# Shaping a nanobody against a Kordiimonadales protein

The target is a PEPxxWA-CTERM sorting domain-containing protein from Kordiimonadales: MKKLFGAILLAAGLTFPSQAAVNIVVDGSTEYYDFDGEQTGNDIPKNWFESKLLAAGYDNLVQGATLETTSAGTFHFYLLGAESAYRNSFSVNGGLLFQENLGQSNVAWQGWTNTWLGSFGVGAATALNGSIFQFDSVQGVKNIGLGAQEFGIYHVGGVNDLNGHTNLIFAFDDNGADVDDNHDDLVILAKFIAAVPEPATWLMMIMGFGLVGIAARRRERTSVSVA

The starting binder is a nanobody: QVQLQESGGGLVQTGGSLRLSCKASGRTSNIRLIAWSRQAPGKQREFVASIISRNDKAYYSGSVKGRFTVSRDNAKETVYLQMNDLKPEDSAVYYCAAFEKVSEDFPGDFREYWGRGTQVTVSS

Here is the predicted structure of the unmutated complex.
Amino acid sequence: MKKLFGAILLAAGLTFPSQAAVNIVVDGSTEYYDFDGEQTGNDIPKNWFESKLLAAGYDNLVQGATLETTSAGTFHFYLLGAESAYRNSFSVNGGLLFQENLGQSNVAWQGWTNTWLGSFGVGAATALNGSIFQFDSVQGVKNIGLGAQEFGIYHVGGVNDLNGHTNLIFAFDDNGADVDDNHDDLVILAKFIAAVPEPATWLMMIMGFGLVGIAARRRERTSVSVA
Amino acid sequence: QVQLQESGGGLVQTGGSLRLSCKASGRTSNIRLIAWSRQAPGKQREFVASIISRNDKAYYSGSVKGRFTVSRDNAKETVYLQMNDLKPEDSAVYYCAAFEKVSEDFPGDFREYWGRGTQVTVSS
Repeated sequence: MKKLFGAILLAAGLTFPSQAAVNIVVDGSTEYYDFDGEQTGNDIPKNWFESKLLAAGYDNLVQGATLETTSAGTFHFYLLGAESAYRNSFSVNGGLLFQENLGQSNVAWQGWTNTWLGSFGVGAATALNGSIFQFDSVQGVKNIGLGAQEFGIYHVGGVNDLNGHTNLIFAFDDNGADVDDNHDDLVILAKFIAAVPEPATWLMMIMGFGLVGIAARRRERTSVSVA
Repeated sequence: QVQLQESGGGLVQTGGSLRLSCKASGRTSNIRLIAWSRQAPGKQREFVASIISRNDKAYYSGSVKGRFTVSRDNAKETVYLQMNDLKPEDSAVYYCAAFEKVSEDFPGDFREYWGRGTQVTVSS
């Protein structure tokens, strides 16, 4: 039983979903914005947004990319901040999670408390529909989903580290007066928590391997008794 | 539990240079970012420059890019701001700030420490 449990645990460990949960999917329209070197776009004078992202290891902004999940799980969304005079919003599956008020444009610091906005469940590994996550602006661009240039994704690692993320930062360019904005008009943390197998499944796996181990131990004891 | 002390401010003529220092003391092991900001009378505080502890990469506002340089010494207890080609609009109280990482679960979550500031005055 102990040896069989050990072997089963190792085999189960080889299939662990500790691998990446969210992959960034790119194509020929995808643009990359690397903060390595000189900033060329926006100053973030009051919220320290880019400096804090860089200090946390989010060195890369990807535009025009989509997402896929490698398992079932749940996205949790948190407000990180906003820097815009426009009234911007973020919606998930048609449901509004956050709407800026006029007094919140330039309030990335107040949103720095990581305020939980809501969640969204994914039932299996899947490519995400381009409209499932949407930014919108009352005064700016409308209905901006995954794959649009105005939907930016900050990620950890180098520019080619597109797979294996559990935290991604969604960043909106509301396309105000300046089209070279660095996607800081509304900024959302998306955390993906992979689903674990159901308790009955765990029990069946444990009981099945336990029964095999008991059978192996009985055969060994019978051998010794005859000898 | 981090204390910051700025020095090196003063009066300088247009086109001149100054070097500001920010000495950090206390529990500095979780400081991931050290930055400079400034505030002129009647204006809001604005970002100037920052340096990332893990790789020493520097980040600058557009108004100072190419003129200011942020750096750390070998002891890594002091951060400098080298200010060249100073203009009257650079006149302000300059503050050093340090950002301590307080949670690995939330990438933007830092505790802030601020110095008392040092005055820079650029005359015509």

The site centres on a target helix carrying S51, K52, L54 and A55, with W48 just before it. The binder's CDR2 reaches the target's acidic D36 and D59, while CDR3 lies against strand residues Y78, I169 and L189. Numbering is sequential along each chain, not by an antibody scheme.

Every structure and effect here comes from a computed assessment of the interface, not from measurement. Each mutant edits the working design, the best binder so far.

## The CDR2 edge and the CDR3 pocket

Do Y to N at position 59 and D to L at position 109 make a better or a worse binder?

Result: A worse binder, by prediction. Binder Y59 rests against target L54, whereas the smaller N59 hydrogen bonds to target E50. Position 109 only grazes target N114 either way, and binder F106 loses target L189. Reduced nonpolar contact is a plausible cost.

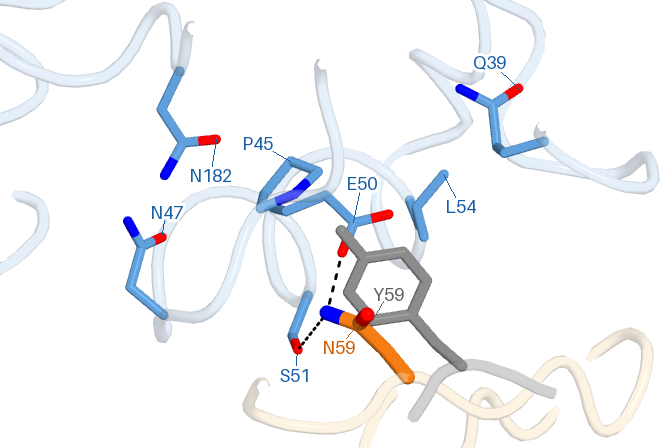
Y to N at position 59, old side chain gray and new orange, with target residues including E50 and L54 in blue. Each close-up shows one of several predicted models, with close polar atoms joined by dashes; the discussion ignores those that don't recur across predictions.

Is binding diminished by S to F at position 29 and G to L at position 108?

Result: No; predicted binding is enhanced. Binder G108 hardly reaches target W112, but L108 nestles among target F49, K52, L53, W112 and I169. Position 29 has no lasting contact before or after, so filling this largely hydrophobic pocket is the likelier explanation, though neither edit is tested alone. Both enter the working design.

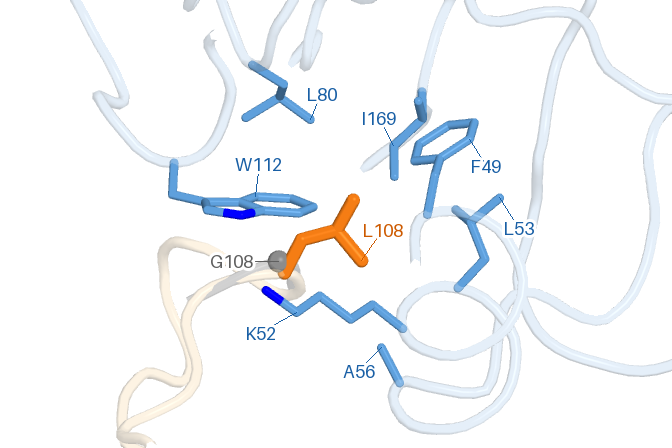
G to L at position 108, with target F49, K52, L53, W112 and I169.

Do R to Q at position 54 and L to Y at position 108 leave binding intact?

Result: No, they are predicted to impair it severely. Binder Q54 lacks arginine's salt bridge to target D59 and its hydrogen bond to the target L54 backbone. Binder Y108 keeps target W112 but trades leucine's other partners for A56, Y58, L80 and L189. Both the lost charge and the altered fit may matter.

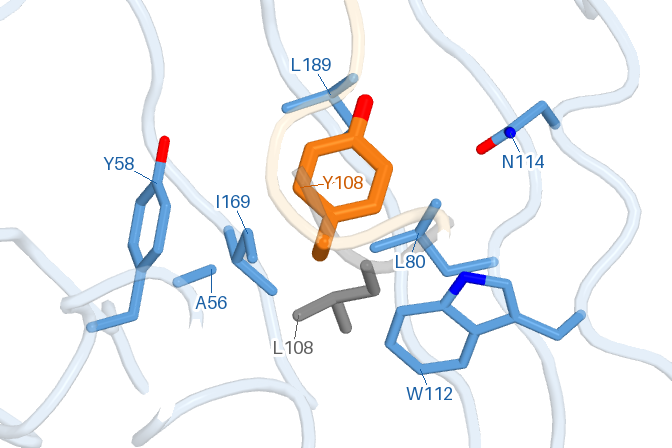
L to Y at position 108, with target A56, Y58, L80, W112 and L189.

Do I to L at position 52 and R to G at position 54 reduce the binder's hold?

Result: Yes, the modelled hold is reduced. Binder L52 touches target L54 and A55 just as isoleucine does. Binder G54 gives up the bonds to target D59 and the L54 backbone, again suggesting that this spot suits a positive side chain.

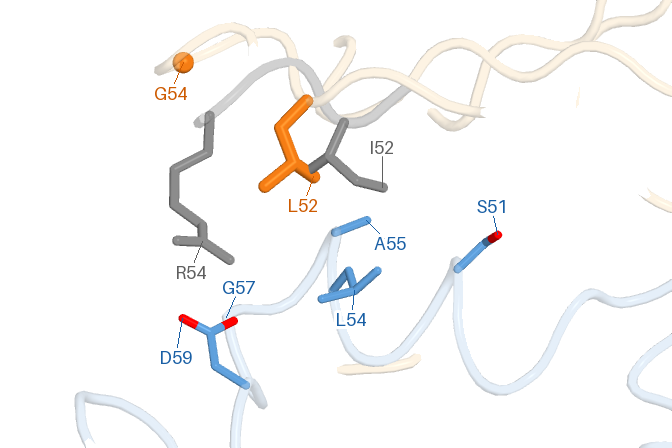
I to L at position 52 and R to G at position 54, with target L54, A55 and D59.

## CDR1 and CDR3 around the helix

Do L to Y at position 33 and P to L at position 107 help or harm binding?

Result: They greatly harm predicted binding. In the working design, binder L33 meets target S51, and binder P107 meets target Y58 and L189. The mutant cannot be placed reliably, so it has no contacts to compare. Losing proline's rigidity might unsettle CDR3, but that is conjecture.

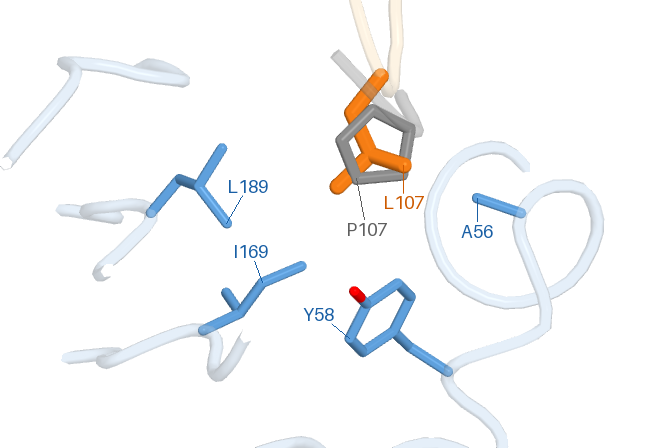
P to L at position 107, with target A56, Y58, I169 and L189.

Is the binder better or worse with L to Q at position 33 and L to Y at position 108?

Result: It is predicted to be worse. Binder Q33 hydrogen bonds to target S51, while binder S50 and R54 lose their hydrogen bonds to the helix. Binder Y108 bonds to target N114 and touches L80 and L189, abandoning leucine's partners. The new polar contacts apparently do not repay these losses.

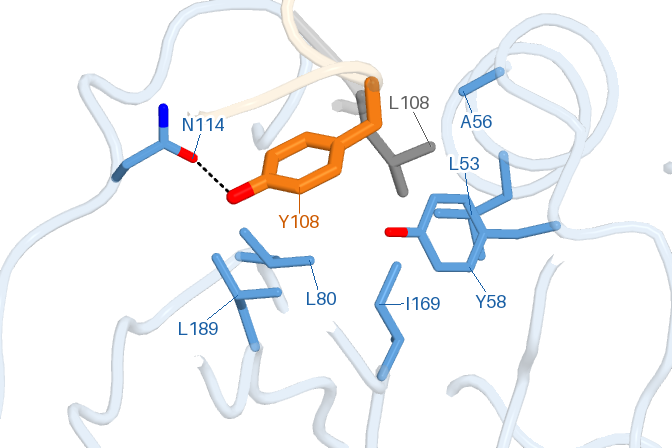
L to Y at position 108, with target L53, L80, N114 and L189.

Does binding diminish with L to Y at position 33 and L to V at position 108?

Result: Yes, computed binding is greatly diminished. Binder Y33 spreads across target S51, K52 and A55, but binder V108 reaches only target L80 and W112. Valine may be too short for the pocket. Y33 is also suspect, since it appears in the earlier mutant that cannot be placed.

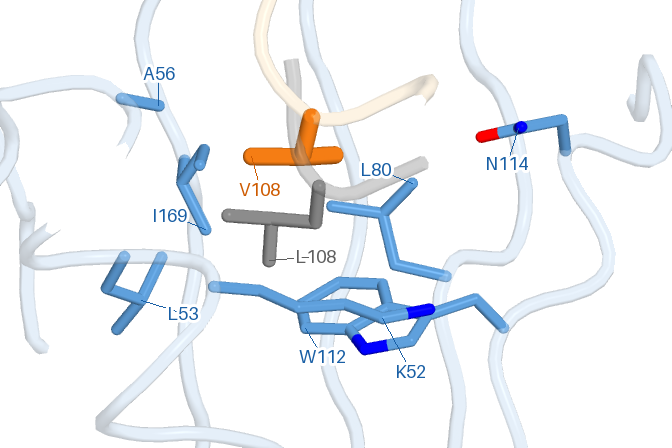
L to V at position 108, with target K52, L53, L80, W112 and I169.

## The end of the helix

Does binding stay intact with I to R at position 52 and D to G at position 56?

Result: Yes, and it is predicted to improve. Binder I52 offers only nonpolar contact with target L54 and A55. R52 hydrogen bonds to the target L54 backbone and forms a salt bridge with D59, chemistry that probably suits a helix end beside an acid. Binder position 56 makes no stable contact either way. The binder also shifts, its Y59 gaining target F35 and D59 as its F47 leaves target P45 and W48, so credit is uncertain. Both edits are carried forward.

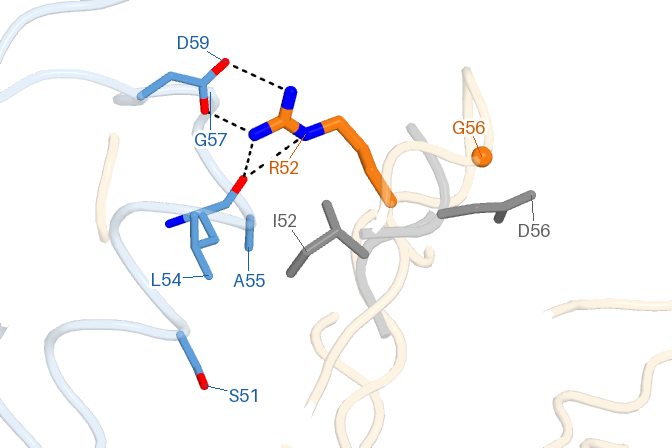
I to R at position 52 and D to G at position 56, with target L54, A55 and D59.

Is the hold reduced by D to E at position 105 and F to W at position 110?

Result: Yes, the expected hold is sharply reduced. Local contacts do not explain it: binder E105 keeps the backbone hydrogen bond to target K191, and binder W110 still covers target K52, A55 and A56. The binder moves, however, and its Y59 loses target F35 and D59, perhaps because the larger ring needs room.

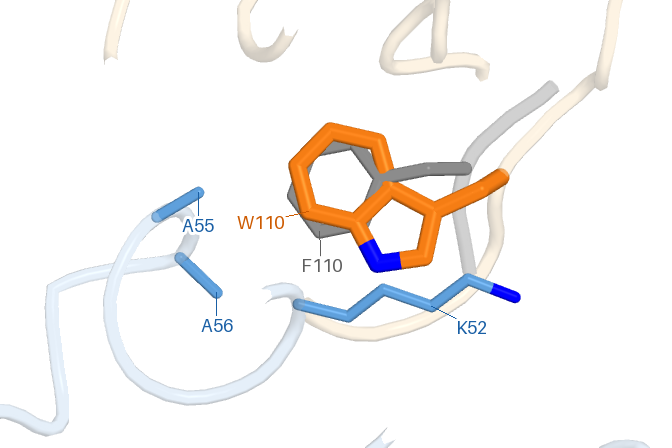
F to W at position 110, with target K52, A55 and A56.

Plainly, do R to K at position 52 and K to Q at position 57 help or harm?

Result: They help predicted binding. Binder K52 keeps arginine's bonds to target L54 and D59 and also lies against L54. Binder Q57 gives up salt bridges to target D36 and D59, so those appear dispensable here. Less crowding of positive charge near D59 might contribute. Both edits join the working design.

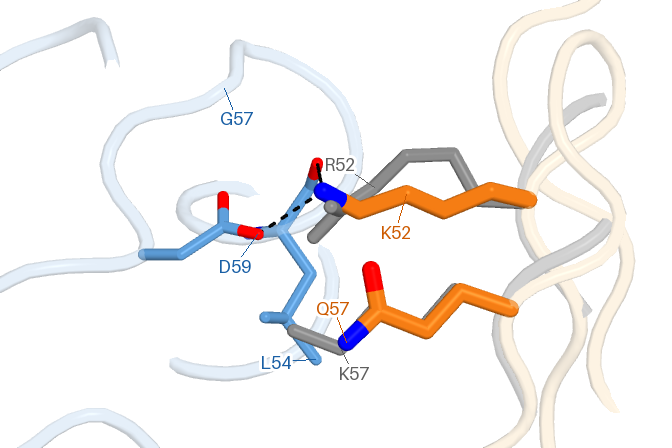
R to K at position 52 and K to Q at position 57, the old binder laid onto the new pose, with target L54, G57 and D59.

## The strands and loops flanking the helix

Do L to K at position 33 and F to E at position 106 give a better or a worse binder?

Result: A far worse one, by prediction. In the working design, binder L33 touches target L54 and A55, and binder F106 sits against target Y78, N114 and L189. No dependable arrangement emerges for the mutant. Both edits put charge on mostly nonpolar surfaces, which is probably costly.

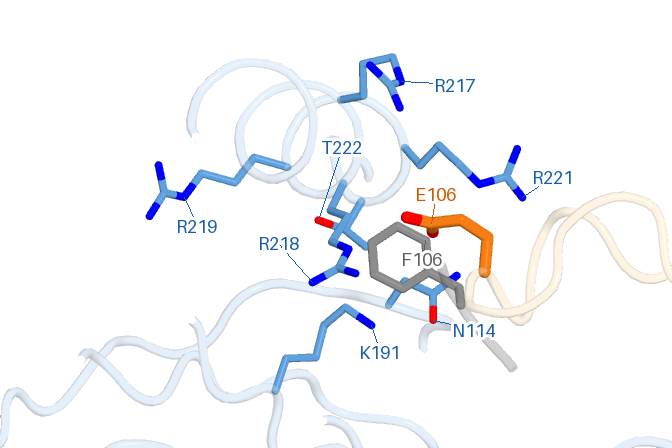
F to E at position 106, the mutant laid onto the working design's pose, with target residues including N114 and K191.

Is binding diminished by K to L at position 52 and A to T at position 58?

Result: Yes, modelled binding falls steeply. Binder L52 touches target L54 and A55 but cannot make lysine's polar bonds, and binder T58 loses alanine's faint contact with target G37. Binder R54 takes over the bonds to target L54 and D59, apparently without compensating. Binder K65 also loses its salt bridge to target E38.

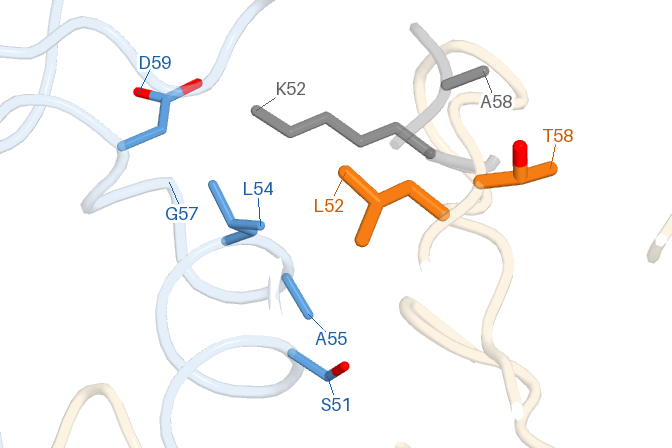
K to L at position 52 and A to T at position 58, with target L54, A55 and D59.

Do S to N at position 50 and K to Q at position 52 leave binding intact?

Result: No, predicted binding is badly impaired. Binder N50 loses serine's hydrogen bond to target Q39, and neutral Q52 merely brushes target L54, with no salt bridge. Binder R45 and F47 also lose contacts along the target's Q39 to I44 loop. Polarity alone seems insufficient at position 52, though either edit could be responsible.

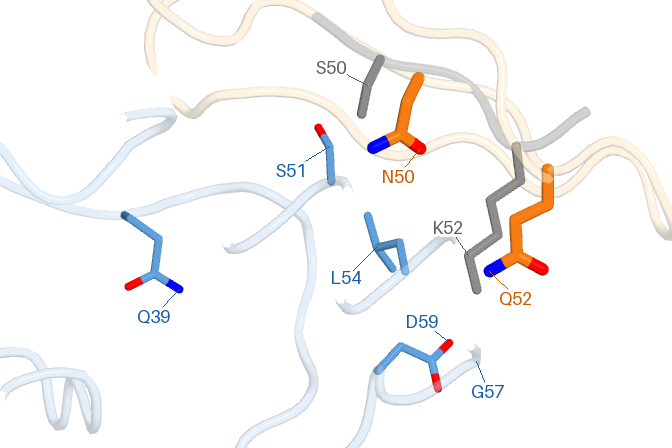
K to Q at position 52 and S to N at position 50, with target Q39, S51, L54 and D59.

Do K to I at position 52 and S to N at position 103 loosen the hold?

Result: Yes, the computed hold is much weaker. Binder position 103 has no persistent contact in either form. Isoleucine, the starting residue at 52, returns to target L54 and A55 without the hydrogen bond or salt bridge, which again points to the loss of lysine.

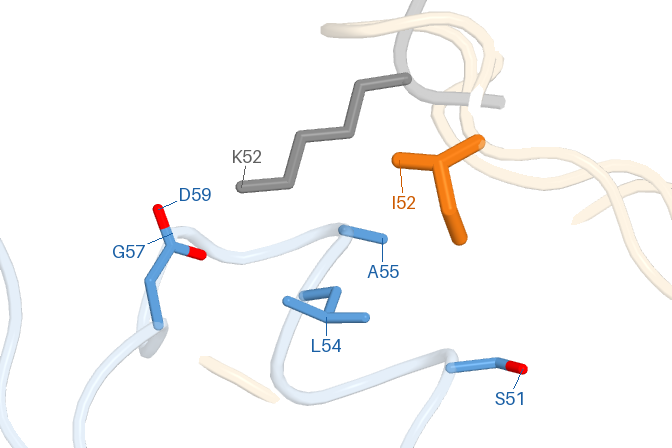
K to I at position 52, with target L54, A55 and D59.

Is binding helped or harmed by Y to V at position 59 and F to R at position 99?

Result: It is predicted to be greatly harmed. In the working design, binder Y59 lies against target F35, G37, Q39 and L54, and binder F99 against target W48 and K52. The mutant has no trustworthy placement. Valine probably covers too little surface, and arginine may be repelled by target K52.

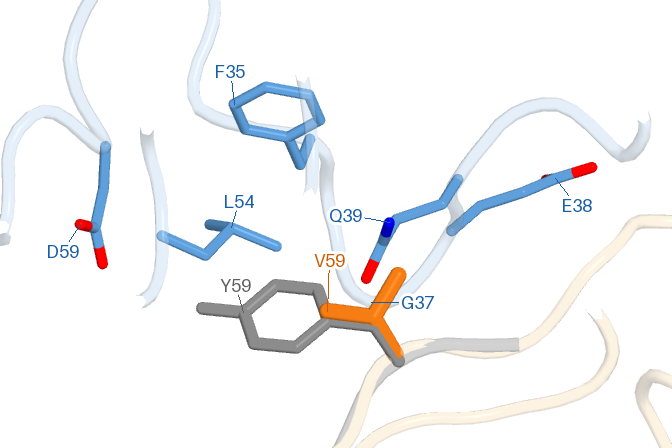
Y to V at position 59, the mutant laid onto the working design's pose, with target F35, G37, Q39 and L54.

## The whole interface

The best design carries F29, K52, G56, Q57 and L108. It is predicted to bind far better than the start, with a confidently modelled interface.

Its sequence is: QVQLQESGGGLVQTGGSLRLSCKASGRTFNIRLIAWSRQAPGKQREFVASIKSRNGQAYYSGSVKGRFTVSRDNAKETVYLQMNDLKPEDSAVYYCAAFEKVSEDFPLDFREYWGRGTQVTVSS

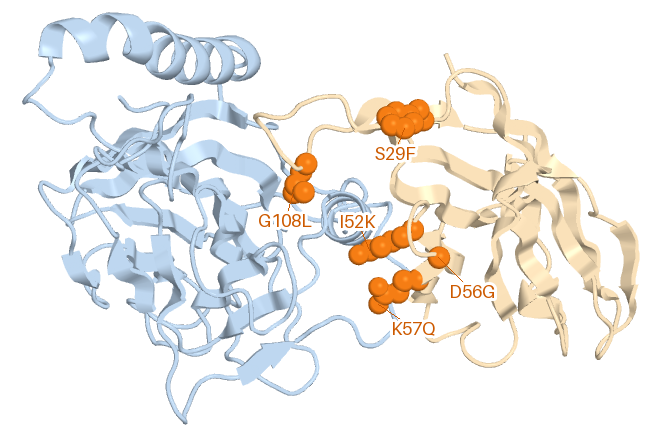
The final complex, target pale blue and binder pale orange, with side chains that differ from the start as orange spheres.

What does this target want from a binder? Because the edits come in pairs, each preference is an inference.

The predictions favor leucine at binder position 108, in the pocket by target F49, L53 and I169. They also favor a positive side chain at 52, best seen as lysine alongside Q57, linking the target L54 backbone and D59. Around these, they favor keeping the binder's nonpolar L33 and P107 and its aromatic Y59, F99, F106 and F110.

They disfavor neutral residues at 52, tyrosine or valine at 108, smaller side chains at 59, tryptophan at 110, and charge at 33, 99 or 106.